# Mutating a minibinder against trafficking protein particle complex subunit 6B

The target is trafficking protein particle complex subunit 6B from Eucestoda, or possibly one domain of it.

Target sequence: MAMHLIENMGCRIGQRSIERLTKNSPRFTSEIEIVKFICRGYWSHLFQKDINTLKTNNADVYVLIDTDFPYLARIEPSQLYNPNVEMILAFACGLLRGGLSSLGVSCIVNAEIPRIPTCNFAVCC

Starting binder: MSKEKALKVAEVLVEGYKKEKFKGMSKEELRKYVNEKTGYKFKPNDYMINALIAMILIGIRLL

Here is the predicted structure of the unmutated complex.
Amino acid sequence: MAMHLIENMGCRIGQRSIERLTKNSPRFTSEIEIVKFICRGYWSHLFQKDINTLKTNNADVYVLIDTDFPYLARIEPSQLYNPNVEMILAFACGLLRGGLSSLGVSCIVNAEIPRIPTCNFAVCC
Amino acid sequence: MSKEKALKVAEVLVEGYKKEKFKGMSKEELRKYVNEKTGYKFKPNDYMINALIAMILIGIRLL
């Protein structure tokens, strides 16, 4: 399926991008520190803004909320299920999965749009 | 966009990425590349294809 192809490309790009970003950085000491870096350092590196809110169930699930995701800004609500929107989300999920994977966090990432232009990324470790 | 159209676009993008075709390309050049390889006619103001292309190019530029 197209979404899997795009997500895997995002994953490879994300892996290489975070490896370059962090090659001279100290090691992270915990999973939450890695996720916090994803929310700020990595997201800023990619999109020139931070994740707005990080939520967790204090176990293996994190929700990264971007309340103004730049690539959703002009999408009409009637377009939410358009395959092109799905590809945008799939690529972003790939970038997250690849970045997390390179820092030692194996995860599944899913995205939803509760309202345009907000994107919620559910990270399940 | 139809699911068939989305699959063809995805295949072209993945193949081009693997062959390192996109380094140094502008958004306009990548859109034209997609049109050439798929046979589709995505216009310069097609926000949805432009958003996907922009994300990919940002990721590549950071490599």

All structures and outcomes here are computed rather than measured, so every binding effect is a prediction.

## I58L + R61F

In helix 3 of the starting binder, our first reference, I58 grazes target L46 and Y71, and R61 grazes target R20. Should I58L + R61F be considered a gain-of-binding mutant?

Prediction: No, it loses heavily. No reliable bound structure emerges, so contacts cannot explain the loss.

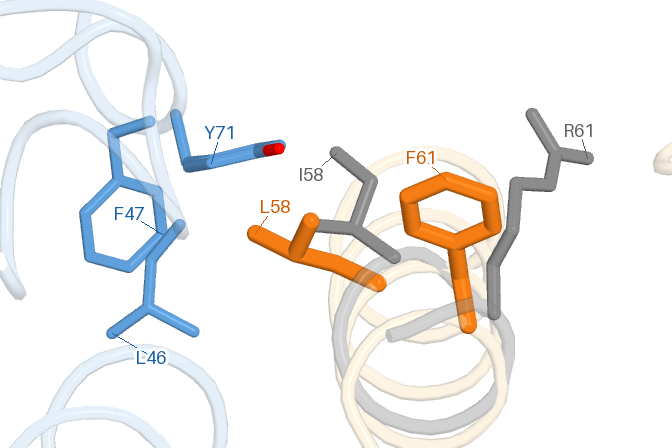
I58L + R61F overlaid on the reference pose near target L46, F47 and Y71, with old side chains gray, new ones orange and target residues blue. These views use one predicted model apiece and draw its polar contacts as dashes; the description keeps to bonds found in a majority of the models.

## K3E + M55W

Binder K3, in helix 1, brushes target P83. M55, in helix 3, nestles among target F47, Y71, I88, F91 and A92. Does K3E + M55W leave binding intact?

Prediction: No, it severely impairs binding. The binder's placement becomes uncertain. Tryptophan may be too bulky for this hydrophobic pocket, though the charge reversal could also contribute.

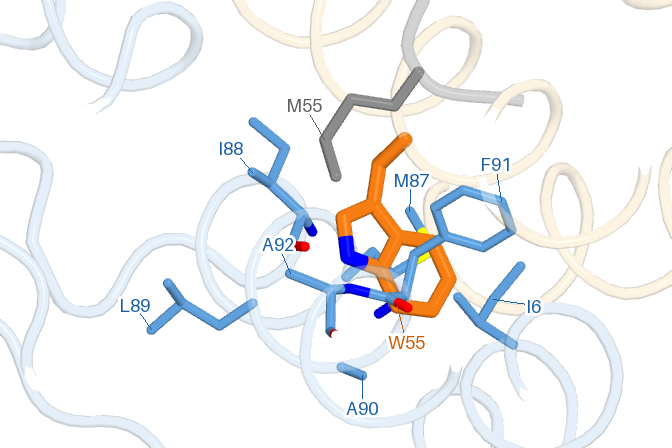
M55W overlaid on the reference pose near target I88, F91 and A92.

## K3M + A6G

In helix 1, K3 brushes target P83 and A6 rests on target M87. Is K3M + A6G a help, a hindrance, or neither?

Prediction: A large hindrance. M3 still only brushes P83, G6 merely skims target A2, P83 and M87, and binder M48 loses its backbone hydrogen bond to target N84. Glycine removes a packing methyl group and may loosen the helix.

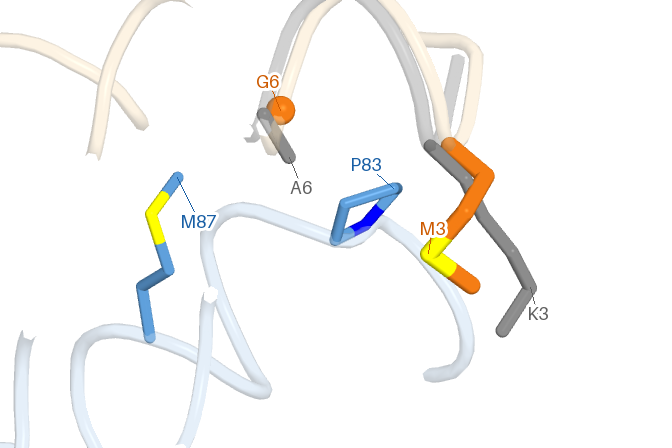
K3M + A6G beside target P83 and M87.

## Y17F + M48L

Y17, in helix 1, lies against target M9 and I13. M48, in helix 3, contacts target I75, Q79, N82, N84 and V85. Is Y17F + M48L harmful or helpful?

Prediction: Very helpful, apparently, and this mutant becomes the reference. F17 adds target R12 to its contacts, while L48 keeps the same neighbors without the backbone hydrogen bond to N84. Binder M1 trades target M87 for P83, which A6 also reaches, and binder V9 picks up M87.

Dropping the hydroxyl may suit the nonpolar patch, and leucine may fill its site with less flexibility to lose than methionine. Neither mutation can take sole credit.

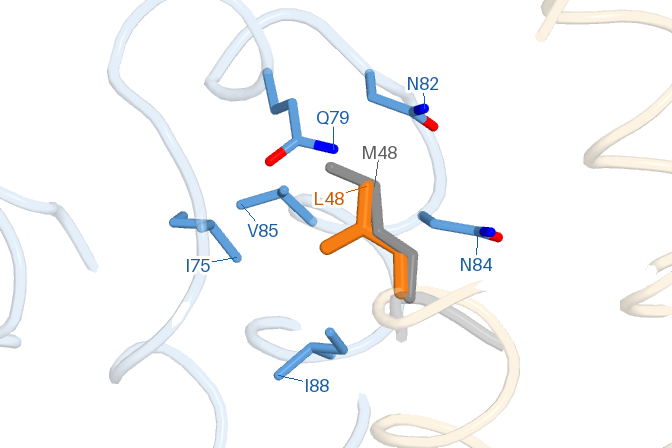
M48L among target I75, Q79, N82, N84 and V85.

## G59H + L62I

In helix 3, G59 grazes target I13. L62 contacts target H45 and L46 and makes a backbone hydrogen bond to R20. Could G59H + L62I give the binder a tighter hold?

Prediction: No, a much looser hold. H59 hydrogen-bonds to the backbone of target L46 and presses against L46, F47, F91 and L95. However, I62 keeps only H45, and binder A51 loses target Y71. Burying polar histidine may cost more than its new contacts repay.

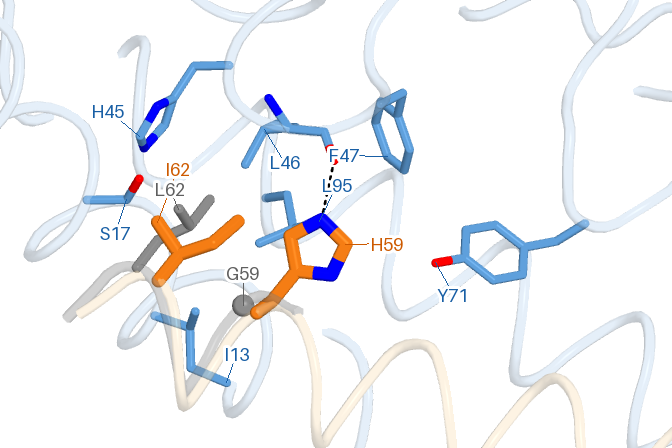
G59H + L62I near target H45, L46, F47 and L95.

## L7K + L63Y

L7, in helix 1, touches target M1 and A2. The terminal L63 meets target I13 and R16, with a backbone hydrogen bond to R20. If we introduce L7K + L63Y, should we expect improvement?

Prediction: No, expect no meaningful change, and the reference stays. K7 keeps only A2, while Y63 adds target R12. Binder L62 gains a backbone hydrogen bond to target S17, but binder A10 loses target L5. These changes may cancel.

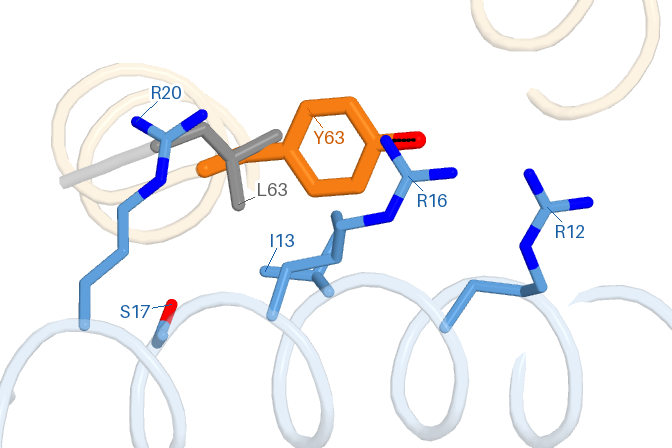
L63Y beside target R12, I13, R16 and R20.

## F17I + L63Y

Binder F17 covers target M9, R12 and I13, and L63 meets target I13, R16 and R20. Should F17I + L63Y count as a gain-of-binding mutant?

Prediction: No, it loses badly. No convincing complex forms. Since L63Y is tolerated alongside L7K, suspicion falls on F17I, whose branched side chain may not replace a broad ring.

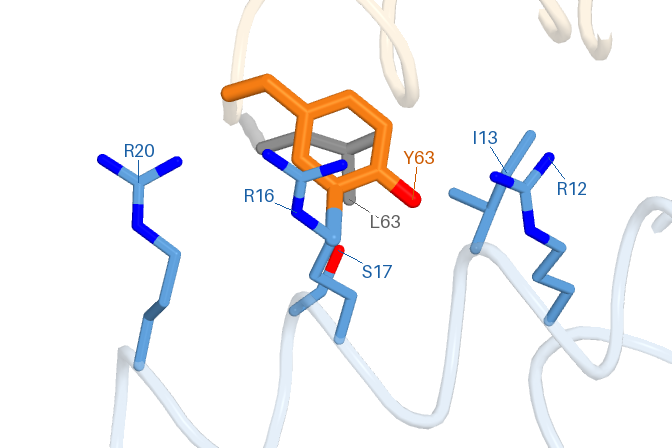
L63Y with target R12, I13, R16, S17 and R20.

## V9A + I49E

V9, in helix 1, leans on target M87, and I49, in helix 3, skims target N84. Does V9A + I49E leave binding intact?

Prediction: No, it greatly impairs binding. The binder cannot be placed reliably. Trimming valine or adding charge at the interface edge could be responsible.

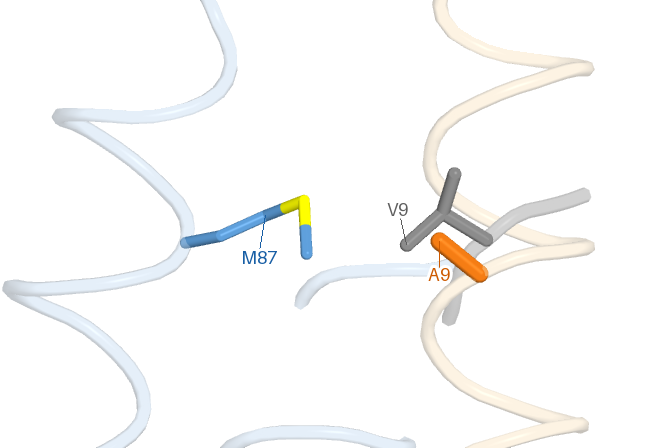
V9A beside target M87.

## A6L + A54I

Binder A6 now rests on target P83, while A54, in helix 3, grazes target Y71. What is the verdict on A6L + A54I: help, hindrance, or neither?

Prediction: A major hindrance. There is no dependable bound structure to inspect, but one or both sites may lack room for a larger side chain.

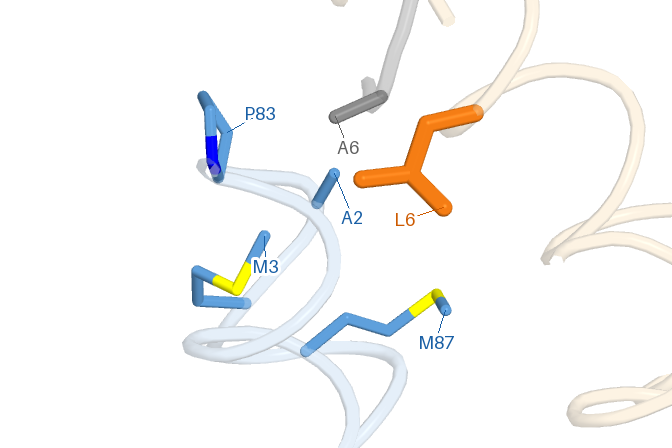
A6L near target A2, M3, P83 and M87.

## K3R + L52M

Binder K3 brushes target P83, and L52, in helix 3, sits against target M87 and I88. Is K3R + L52M harmful or helpful?

Prediction: Very harmful, apparently. The binding arrangement is unresolved. K3R preserves charge at the periphery, so altering the shape of the central leucine seems the likelier cause.

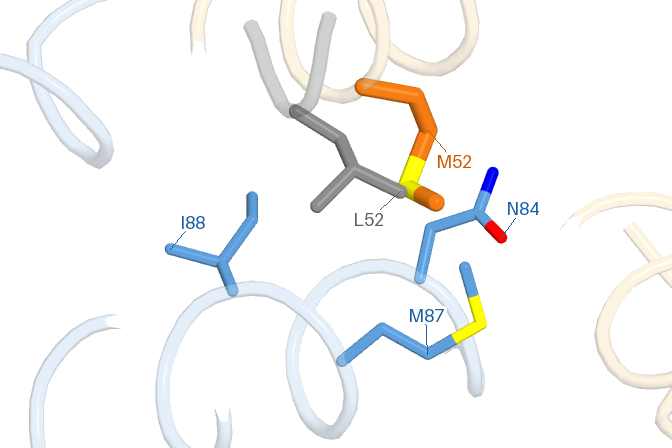
L52M beside target N84, M87 and I88.

## K3R + F17N

Binder K3 lies near target P83, and F17 spans target M9, R12 and I13. Could K3R + F17N tighten the binder's hold?

Prediction: No, the hold is far looser. No trustworthy complex results. Small, polar asparagine probably cannot cover this patch, and the result with F17I likewise suggests that the ring matters.

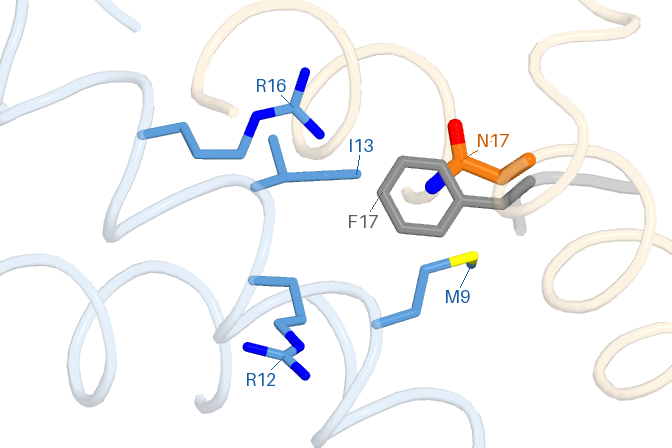
F17N overlaid on the reference pose near target M9, R12, I13 and R16.

## K3R + L63I

Binder K3 makes only glancing contact with target P83, while L63 meets target I13, R16 and R20. If we introduce K3R + L63I, should the binder improve?

Prediction: Yes, improvement is expected, and this mutant becomes the reference. R3 forms a salt bridge with target E86, and I63 adds target S17 to leucine's contacts. Binder L48 recovers the backbone hydrogen bond to target N84. Binder M1 and A6 return from target P83 to M87, which binder V9 releases.

Arginine's longer reach plausibly helps, though its effect is not separated from that of L63I. Its presence here also points to L52M and F17N as the causes of the earlier K3R losses.

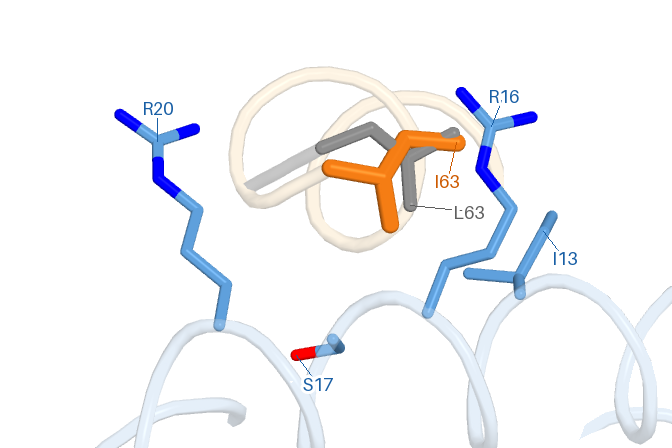
L63I beside target I13, R16, S17 and R20.

## F22L + M55H

Binder F22, in a loop, has no lasting target contact. M55 now sits among target F47, F69, Y71, I88 and F91. Is F22L + M55H a gain-of-binding mutant?

Prediction: No, it loses substantially. The binder finds no well-defined position. Histidine may be too polar and rigid for the pocket, and F22L could affect the binder's own fold.

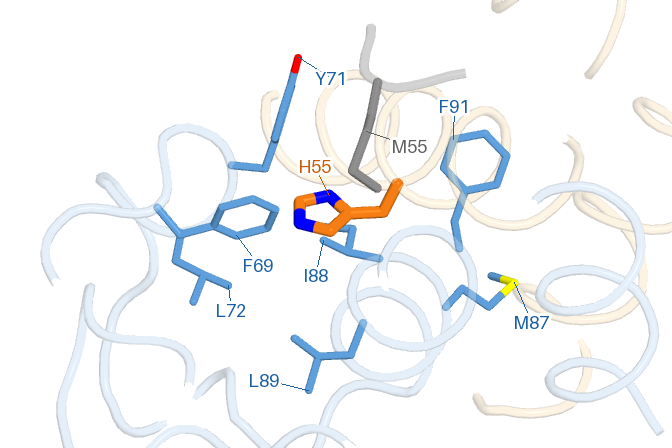
M55H overlaid on the reference pose near target F69, Y71, I88 and F91.

## I49F + G59A

Binder I49 and G59 lightly touch target N84 and I13, respectively. Does I49F + G59A leave binding intact?

Prediction: Yes, essentially untouched, and the reference stays. F49 still only skims N84, A59 reaches target F91, and binder M55 adds target A92. Binder L13, Y47 and A51 lose target I6, I75 and Y71, respectively. The added methyl seems to fit, but packing is merely redistributed.

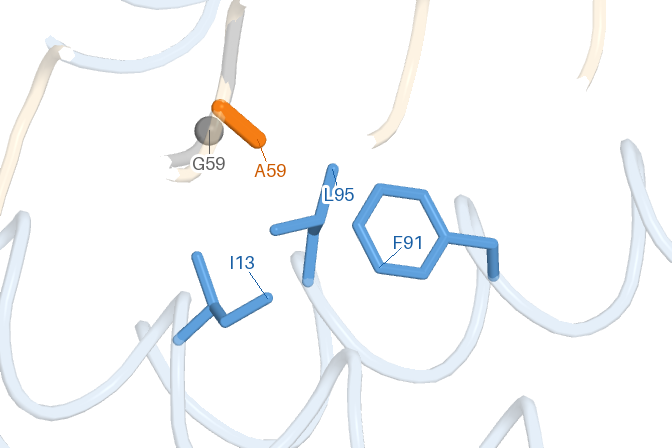
G59A near target I13, F91 and L95.

## K5Q + I49F

K5, in helix 1, has no persistent target contact, and I49 skims target N84. Is K5Q + I49F a help, a hindrance, or neither?

Prediction: Neither, really, so it is not carried forward. Q5 and F49 gain no contacts, suggesting that both lie outside the core. Binder L13 reaches target M9, and binder E20 forms a salt bridge with target R16, without evident benefit.

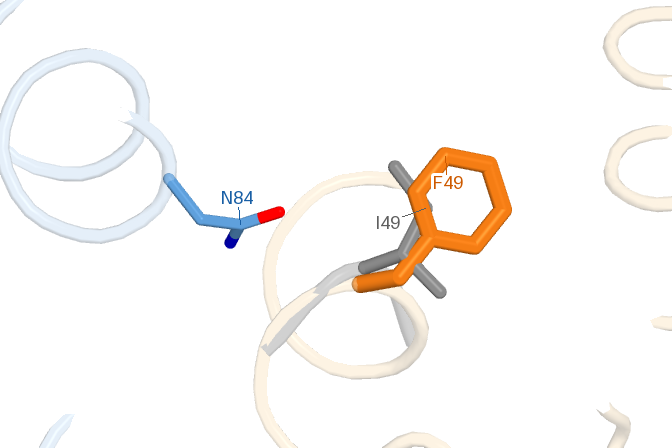
I49F beside target N84.

## E15D + M55H

E15, in helix 1, makes no regular target contact, while M55 fills the pocket of target F47, F69, Y71, I88 and F91. Is E15D + M55H harmful or helpful?

Prediction: Very harmful, apparently. H55 retains only Y71 and F91. Binder Y47 loses target I75 and its hydrogen bond to the R74 backbone, and binder M1 loses target M87. Together with the other replacements at 55, this suggests that the pocket prefers a flexible, nonpolar chain to a ring.

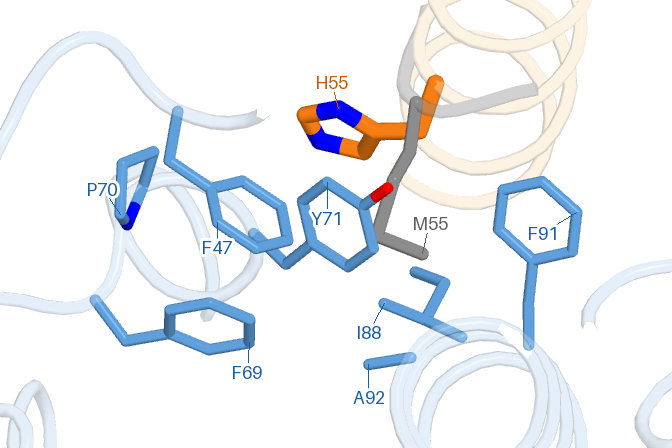
M55H among target F47, F69, Y71, I88 and F91.

## A10V + L62I

A10, in helix 1, tucks against target A2, L5 and I6, and L62 contacts target H45 and L46. Could A10V + L62I give a tighter hold?

Prediction: No, a much looser one. No credible bound arrangement appears. Valine may crowd alanine's site, but L62I also features in an earlier large loss, so either could be responsible.

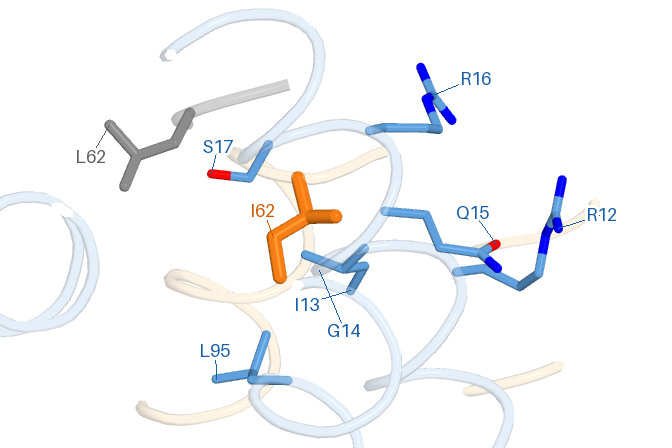
L62I overlaid on the reference pose, with target I13, R16, S17 and L95.

## R3K + I60F

Binder R3 forms a salt bridge with target E86, and I60, in helix 3, grazes target I13. If we introduce R3K + I60F, should we expect improvement?

Prediction: No, expect a steep decline. F60 settles against I13, but K3 loses the salt bridge and only brushes target P83. This supports a role for arginine, although phenylalanine's bulk may carry its own cost.

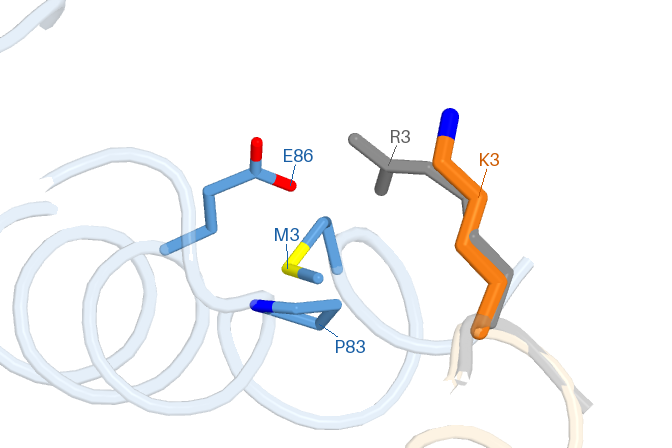
R3K near target M3, P83 and E86.

## What this target wants from a binder

The best design carries K3R + Y17F + M48L + L63I. It is predicted to bind far better than the start, and its interface is modeled with confidence.

Final binder: MSREKALKVAEVLVEGFKKEKFKGMSKEELRKYVNEKTGYKFKPNDYLINALIAMILIGIRLI

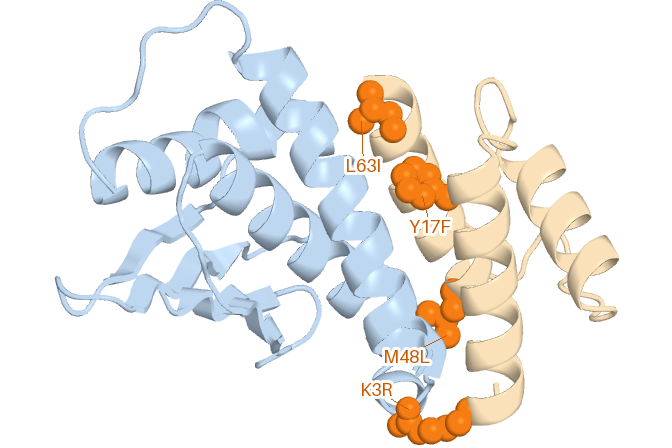
The whole final complex, with the target pale blue, the binder pale orange and side chains that differ from the start as orange spheres.

The predictions favor a largely hydrophobic face built from helices 1 and 3. On helix 3, they favor flexible M55 in the target's aromatic pocket, L48 by target I75 and V85, L52 on target M87 and I88, and L62 on target H45 and L46. Binder Y47 adds hydrogen bonds to the backbone of target A73 and R74, and I63 lies along target I13, R16 and S17.

On helix 1, they favor small alanines at 6 and 10, a phenyl ring at 17 over target M9 and I13, and arginine at 3 within reach of target E86.

Because the mutations come in pairs, these individual preferences remain inferences. The predictions argue against rings at 55, losing the ring at 17, glycine or extra bulk at the close-fitting alanines, and histidine within the hydrophobic face. Even conservative swaps such as L52M and L62I deserve caution, and extra contacts alone do not ensure better predicted binding.